# Mutating an antibody Fv against a DUF4189 protein

The target is a DUF4189 domain-containing protein from Bradyrhizobium sp.

Target sequence: MKRIFAIAVLALFGSNGAFAKEITVKSWCPMTKASGIGKGATLEVARELAIKKCLANGGLSSCCPKFTRQI

Starting Fv, numbered sequentially along each chain: VH: QVQLVQSGAEVKKPGASVKVSCKASGYTFTDDDMNWVRQAPGQGLEWIGVIVPLLGTTWLDQKFKDRVTITVDKSTSTAYMELSSLRSEDTAVYYCARQDKEHDVFDYWGQGTLVTVSS VL: EIVLTQSPATLSLSPGERATLSCRASESLLFEGIIFLNWFQQKPGQPPKLLIHAASTLASGVPSRFSGSGSGTDFTLTISSLEPEDFAVYFCQQSLIVPFTFGGGTKVEIK

All structures and binding effects here are computed predictions, not laboratory measurements.

## VH W59E + VL I97T

Problem: What do two polar substitutions do?

Solution: The variant is a poorer predicted binder than the starting design, our current lead. VH E59 still touches target T32 but loses tryptophan's hydrogen bond to the target G58 backbone. VL T97 trades packing on target M31 for a hydrogen bond to its backbone.

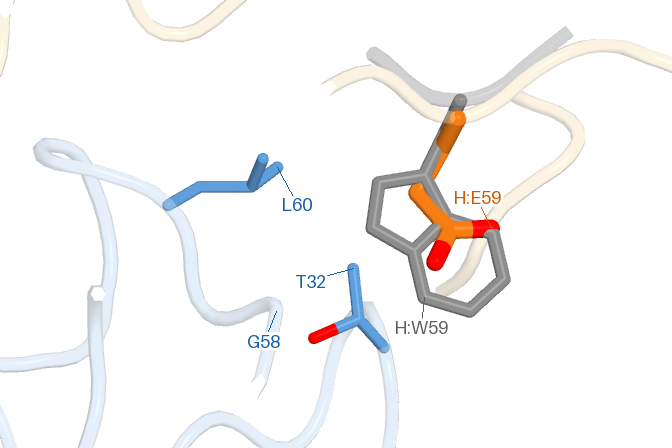
VH W59E near target T32, G58 and L60, with the old side chain gray, the new one orange and the target blue. Each close-up shows one of several predicted models, with close polar atoms joined by dashes; some don't hold up in repeat predictions, and the text doesn't count them.

## VL F31I

Problem: Can a branched side chain replace this CDR-L1 ring?

Solution: Predicted binding is reduced. Phenylalanine spans target W28, P30 and F67, while isoleucine reaches only P30. A flat ring probably suits the two aromatic neighbors better.

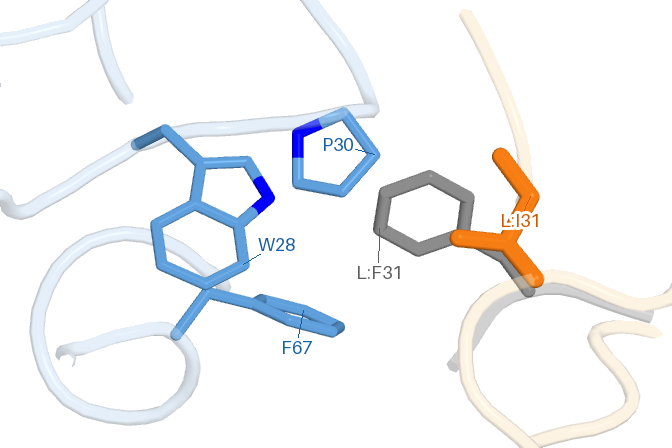
VL F31I with target W28, P30 and F67.

## VL F31M + L96I

Problem: What about flexible methionine, paired with a CDR-L3 mutation?

Solution: The pair is predicted to destabilize the complex. VL M31 also retains only target P30, and VL 96 loses its backbone hydrogen bond to target M31.

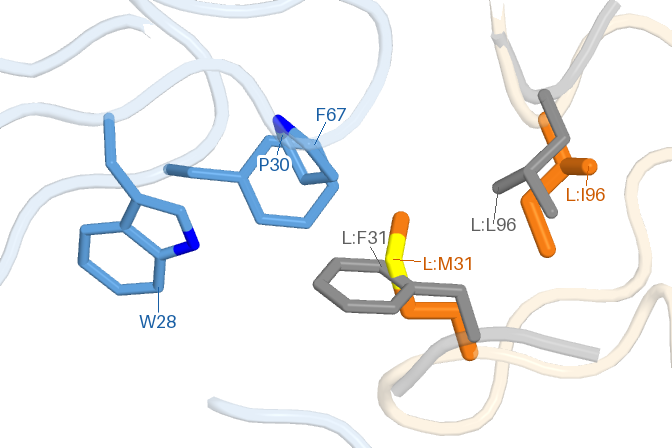
VL F31M + L96I with target W28, P30 and F67.

## VH L55Y

Problem: Does tyrosine suit this CDR-H2 position?

Solution: VH L55Y is predicted to diminish binding. Both side chains rest against helical target L55, so local contacts don't explain the loss. Elsewhere, VL E32 leaves target W28.

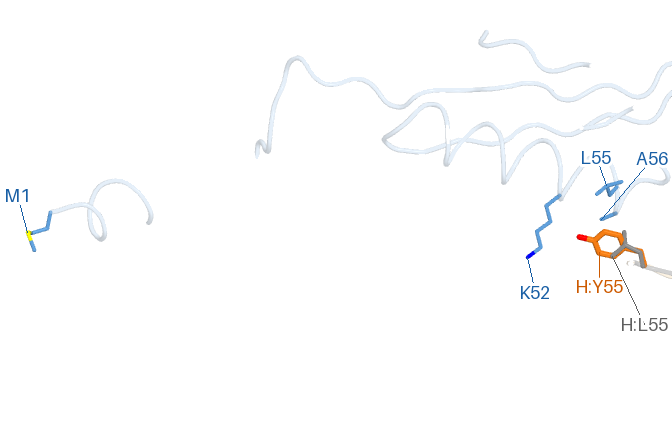
VH L55Y near target K52, L55 and A56.

## VH D33Q + VL F31L

Problem: How do a longer polar residue and a leucine fare?

Solution: Predicted binding is sharply reduced. VH Q33 in CDR-H1 keeps most of aspartate's hydrogen bonds but loses the target S61 side-chain bond and L60 packing. VL L31 gives up target W28 and F67. Either could contribute.

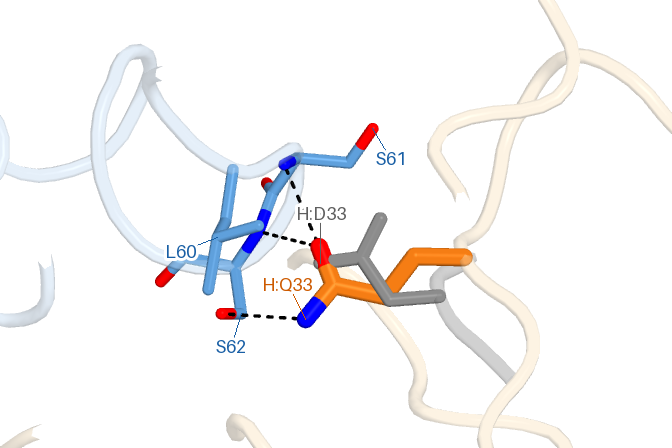
VH D33Q with target L60, S61 and S62.

## VL L96P + F100L

Problem: How does CDR-L3 respond to proline and leucine?

Solution: This is a far poorer predicted binder, with no reliable placement on the target. Both original residues hold target M31, VL L96 through its backbone and VL F100 by packing. Proline may distort the loop, while leucine offers less surface.

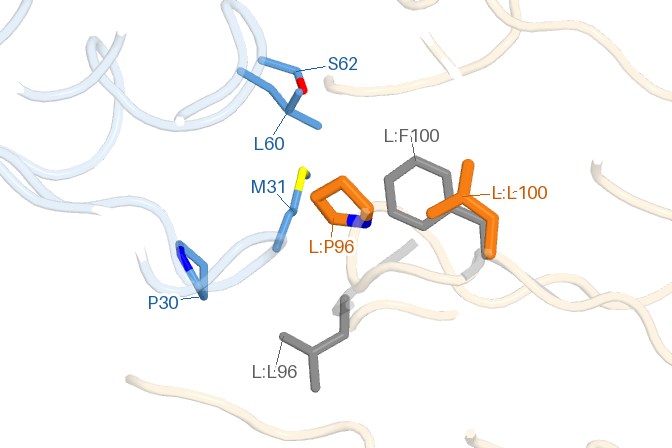
VL L96P + F100L laid onto the lead's pose, near target P30 and M31.

## VH V52S + VL E32A

Problem: What happens when two contact residues shrink?

Solution: Predicted binding is greatly reduced, and the docking becomes uncertain. In the current lead, VH V52 makes a hydrophobic contact with target L60, and VL E32 lies against target W28 and F67.

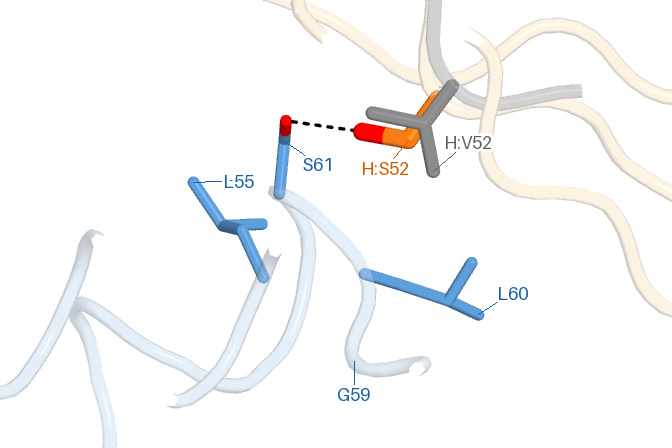
VH V52S near target L55, L60 and S61.

## VL S95N + V98I

Problem: What do two slightly larger CDR-L3 residues do?

Solution: They are predicted to stabilize the complex, and the variant becomes the current lead. VL 95 still only grazes target M31, and VL 98 keeps its backbone hydrogen bond to it, so the contacts leave the gain unexplained.

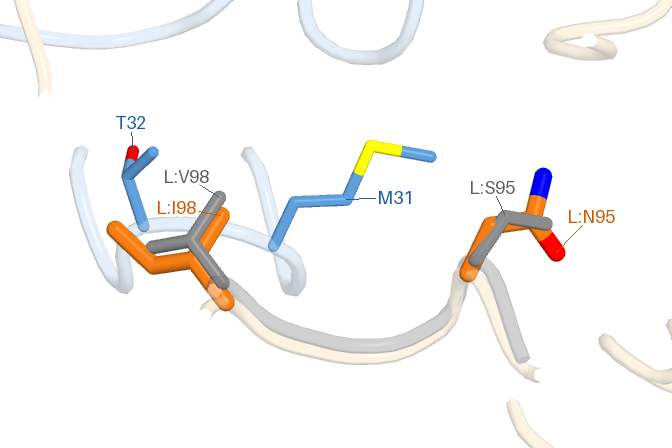
VL S95N + V98I with target M31 and T32.

## VL F36A + I98P

Problem: Can alanine and proline serve beside target M31?

Solution: Predicted binding is severely reduced, with no dependable pose. Alanine removes a ring that covers target M31 and F67. Proline lacks an amide hydrogen, which may break the VL 98 backbone bond.

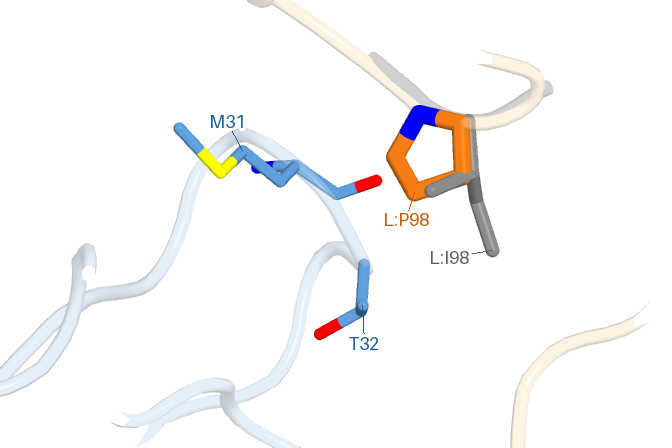
VL I98P laid onto the lead's pose, beside target M31 and T32.

## VL F31L + L96F

Problem: What if phenylalanine and leucine swap places?

Solution: The swap is predicted to destabilize the complex strongly. VL L31 keeps target P30 but loses W28 and F67. VL F96 only skims the target, without the backbone bond to its M31.

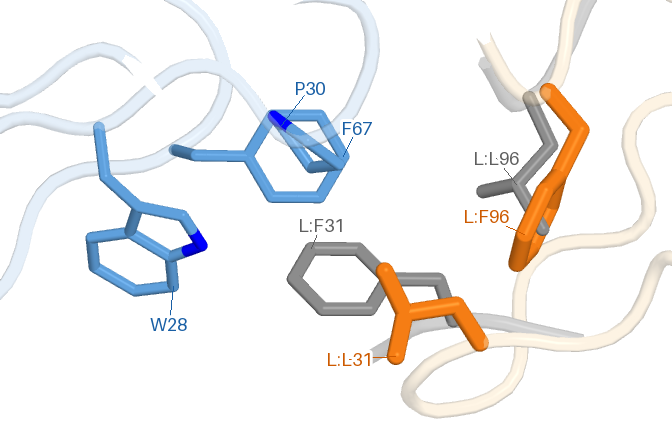
VL F31L + L96F with target W28, P30 and F67.

## VL F31H + L96I

Problem: How does a polar ring pair with isoleucine?

Solution: Predicted binding is improved, making this the current lead. VL H31 retains target P30 and F67 and hydrogen bonds to W28, while VL I96 keeps its backbone bond. Histidine plausibly combines a ring's shape with a polar contact, though neither mutation is tested alone.

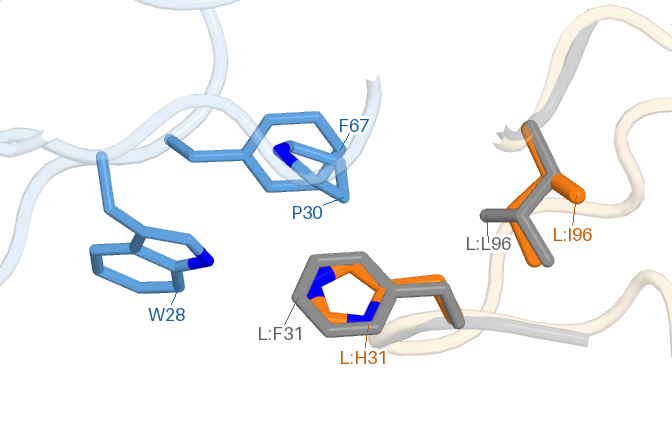
VL F31H + L96I with target W28, P30 and F67.

## VH D100I + VL I34S

Problem: What if one position turns hydrophobic and another polar?

Solution: Predicted binding is essentially unchanged, and the current lead stays. VH 100 hardly meets target S62 either way. VL S34 gives up most packing on target K66 and F67, while VH K101 gains contact with target P65.

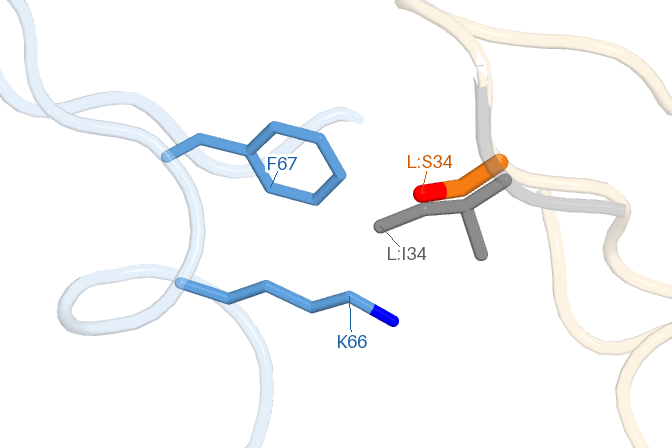
VL I34S with target K66 and F67.

## VH K101L + VL I98V

Problem: How does removing a CDR-H3 charge combine with restoring valine?

Solution: The result is a much poorer predicted binder. VH 101 shifts from target S61 to P65, and VH W59 loses packing on target G58. VL V98 keeps its backbone bond and touches target T32, leaving the cause unclear.

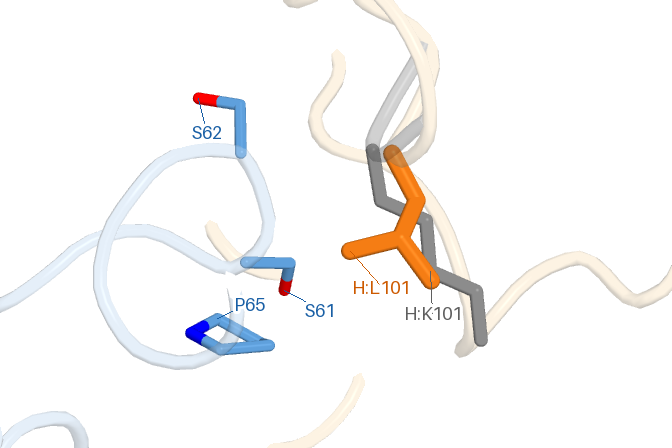
VH K101L with target S61, S62 and P65.

## VH V52N + VL I98W

Problem: Is there a place for an amide and a bulky ring?

Solution: The pair is predicted to diminish binding greatly, and no trustworthy pose emerges. Asparagine may suit hydrophobic target L60 poorly, and tryptophan may crowd the backbone contact with target M31.

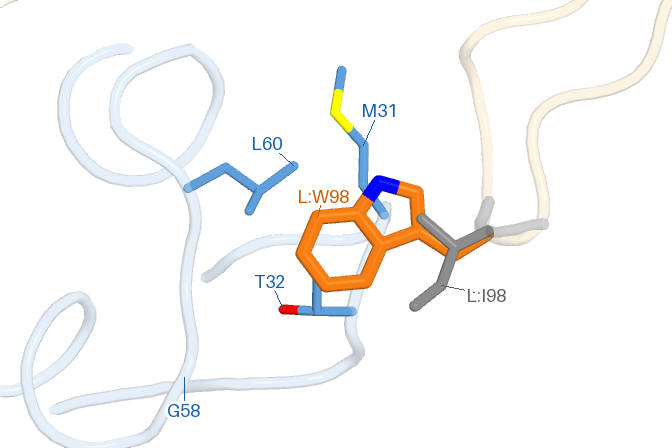
VL I98W laid onto the lead's pose, near target M31 and T32.

## VH W59S + VL I97Y

Problem: What if one chain loses a ring and the other gains one?

Solution: Predicted binding is reduced. VH S59 largely loses tryptophan's packing on target T32 and G58, along with the G58 hydrogen bond. VL Y97 gains contact with target P30, apparently too little to compensate.

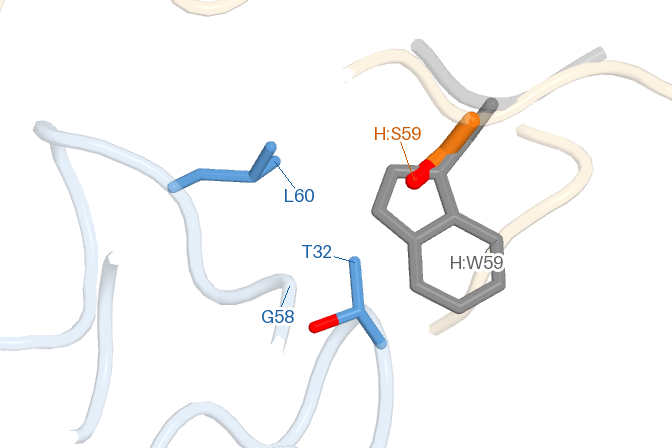
VH W59S with target T32, G58 and L60.

## VH D104M

Problem: Can methionine replace a charged CDR-H3 residue?

Solution: VH D104M is predicted to boost binding and becomes the current lead. Aspartate touches target M31 and S62 and forms a salt bridge with K66. Methionine instead packs against target M31, K66 and F67. Hydrophobic burial seems to outweigh the salt bridge and two hydrogen bonds lost nearby.

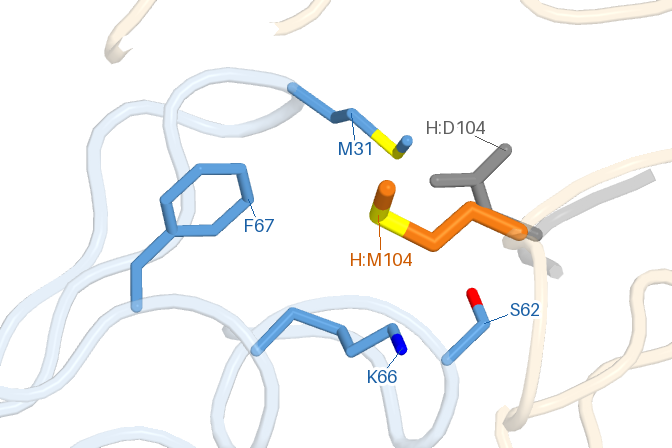
VH D104M with target M31, S62, K66 and F67.

## VH E102R + VL F36L

Problem: What follows a charge reversal and a ring removal?

Solution: Predicted binding is about the same, so the current lead stands. VH 102 still hydrogen bonds to target K66 through its backbone, probably explaining why either charge serves. VL L36 loses steady contact with target M31 and F67, at no evident net cost.

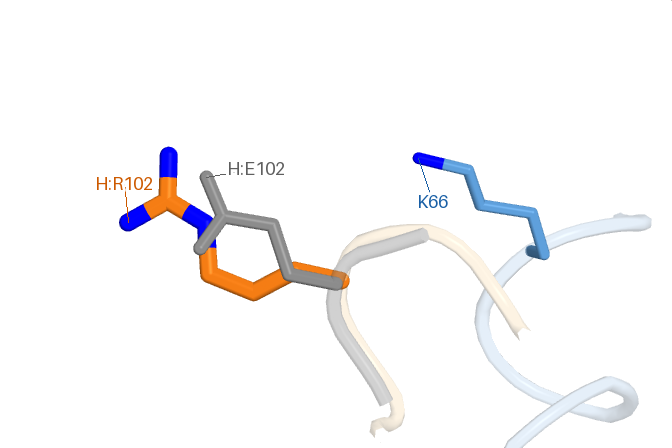
VH E102R with target K66.

## VH D100N + VL E32G

Problem: What does removing two negative charges do?

Solution: Predicted binding is effectively unchanged, and neither mutation is kept. VH 100 remains marginal to target S62. VL G32 loses packing on target W28 and F67 and a salt bridge to R69, suggesting these are dispensable here.

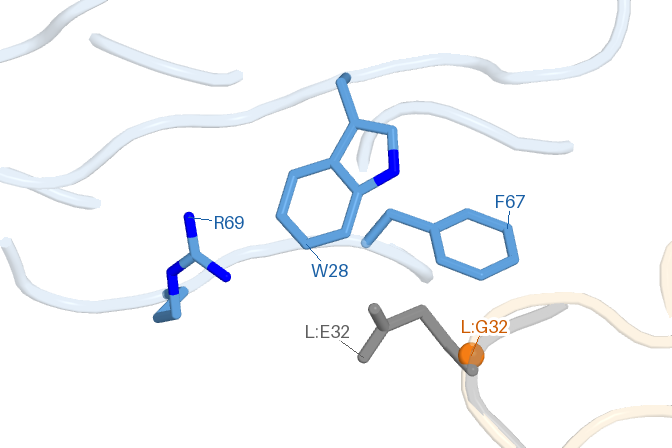
VL E32G with target W28, F67 and R69.

## What this target wants

The best design carries VH D104M and VL F31H + S95N + L96I + V98I, and is a far better predicted binder than the start.

Final sequence: VH: QVQLVQSGAEVKKPGASVKVSCKASGYTFTDDDMNWVRQAPGQGLEWIGVIVPLLGTTWLDQKFKDRVTITVDKSTSTAYMELSSLRSEDTAVYYCARQDKEHMVFDYWGQGTLVTVSS VL: EIVLTQSPATLSLSPGERATLSCRASESLLHEGIIFLNWFQQKPGQPPKLLIHAASTLASGVPSRFSGSGSGTDFTLTISSLEPEDFAVYFCQQNIIIPFTFGGGTKVEIK

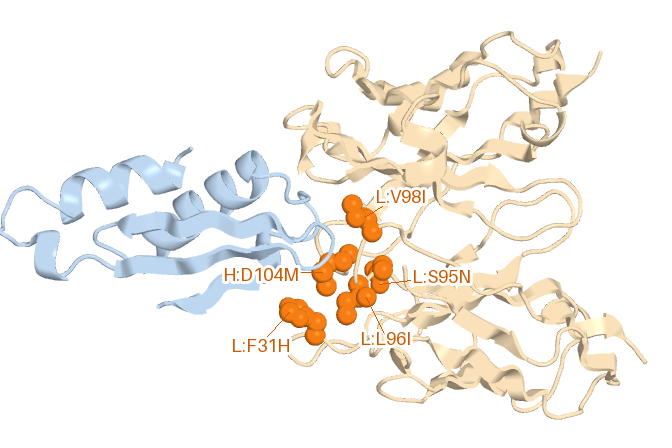
The final complex, with the target pale blue, the binder pale orange and mutated side chains as orange spheres.

The predictions favor hydrophobic cover for target M31 and F67, notably methionine at VH 104, with backbone hydrogen bonds from VL I96 and I98 to target M31. Against target W28, P30 and F67, they favor a ring at VL 31, with histidine in the best design.

Along the target's G58 to S62 loop, they favor keeping VH D33 for hydrogen bonds, VH V52 for hydrophobic packing and VH W59 for both. VH L55 is preferred over tyrosine. VH 100 and 102 and VL 32, 34 and 36 appear more forgiving.

The predictions argue against non-aromatic residues at VL 31. With less certainty, since these mutations come in pairs, they also disfavor polar residues at VH 52, leucine at VH 101, and proline or bulky rings at VL 96 and 98.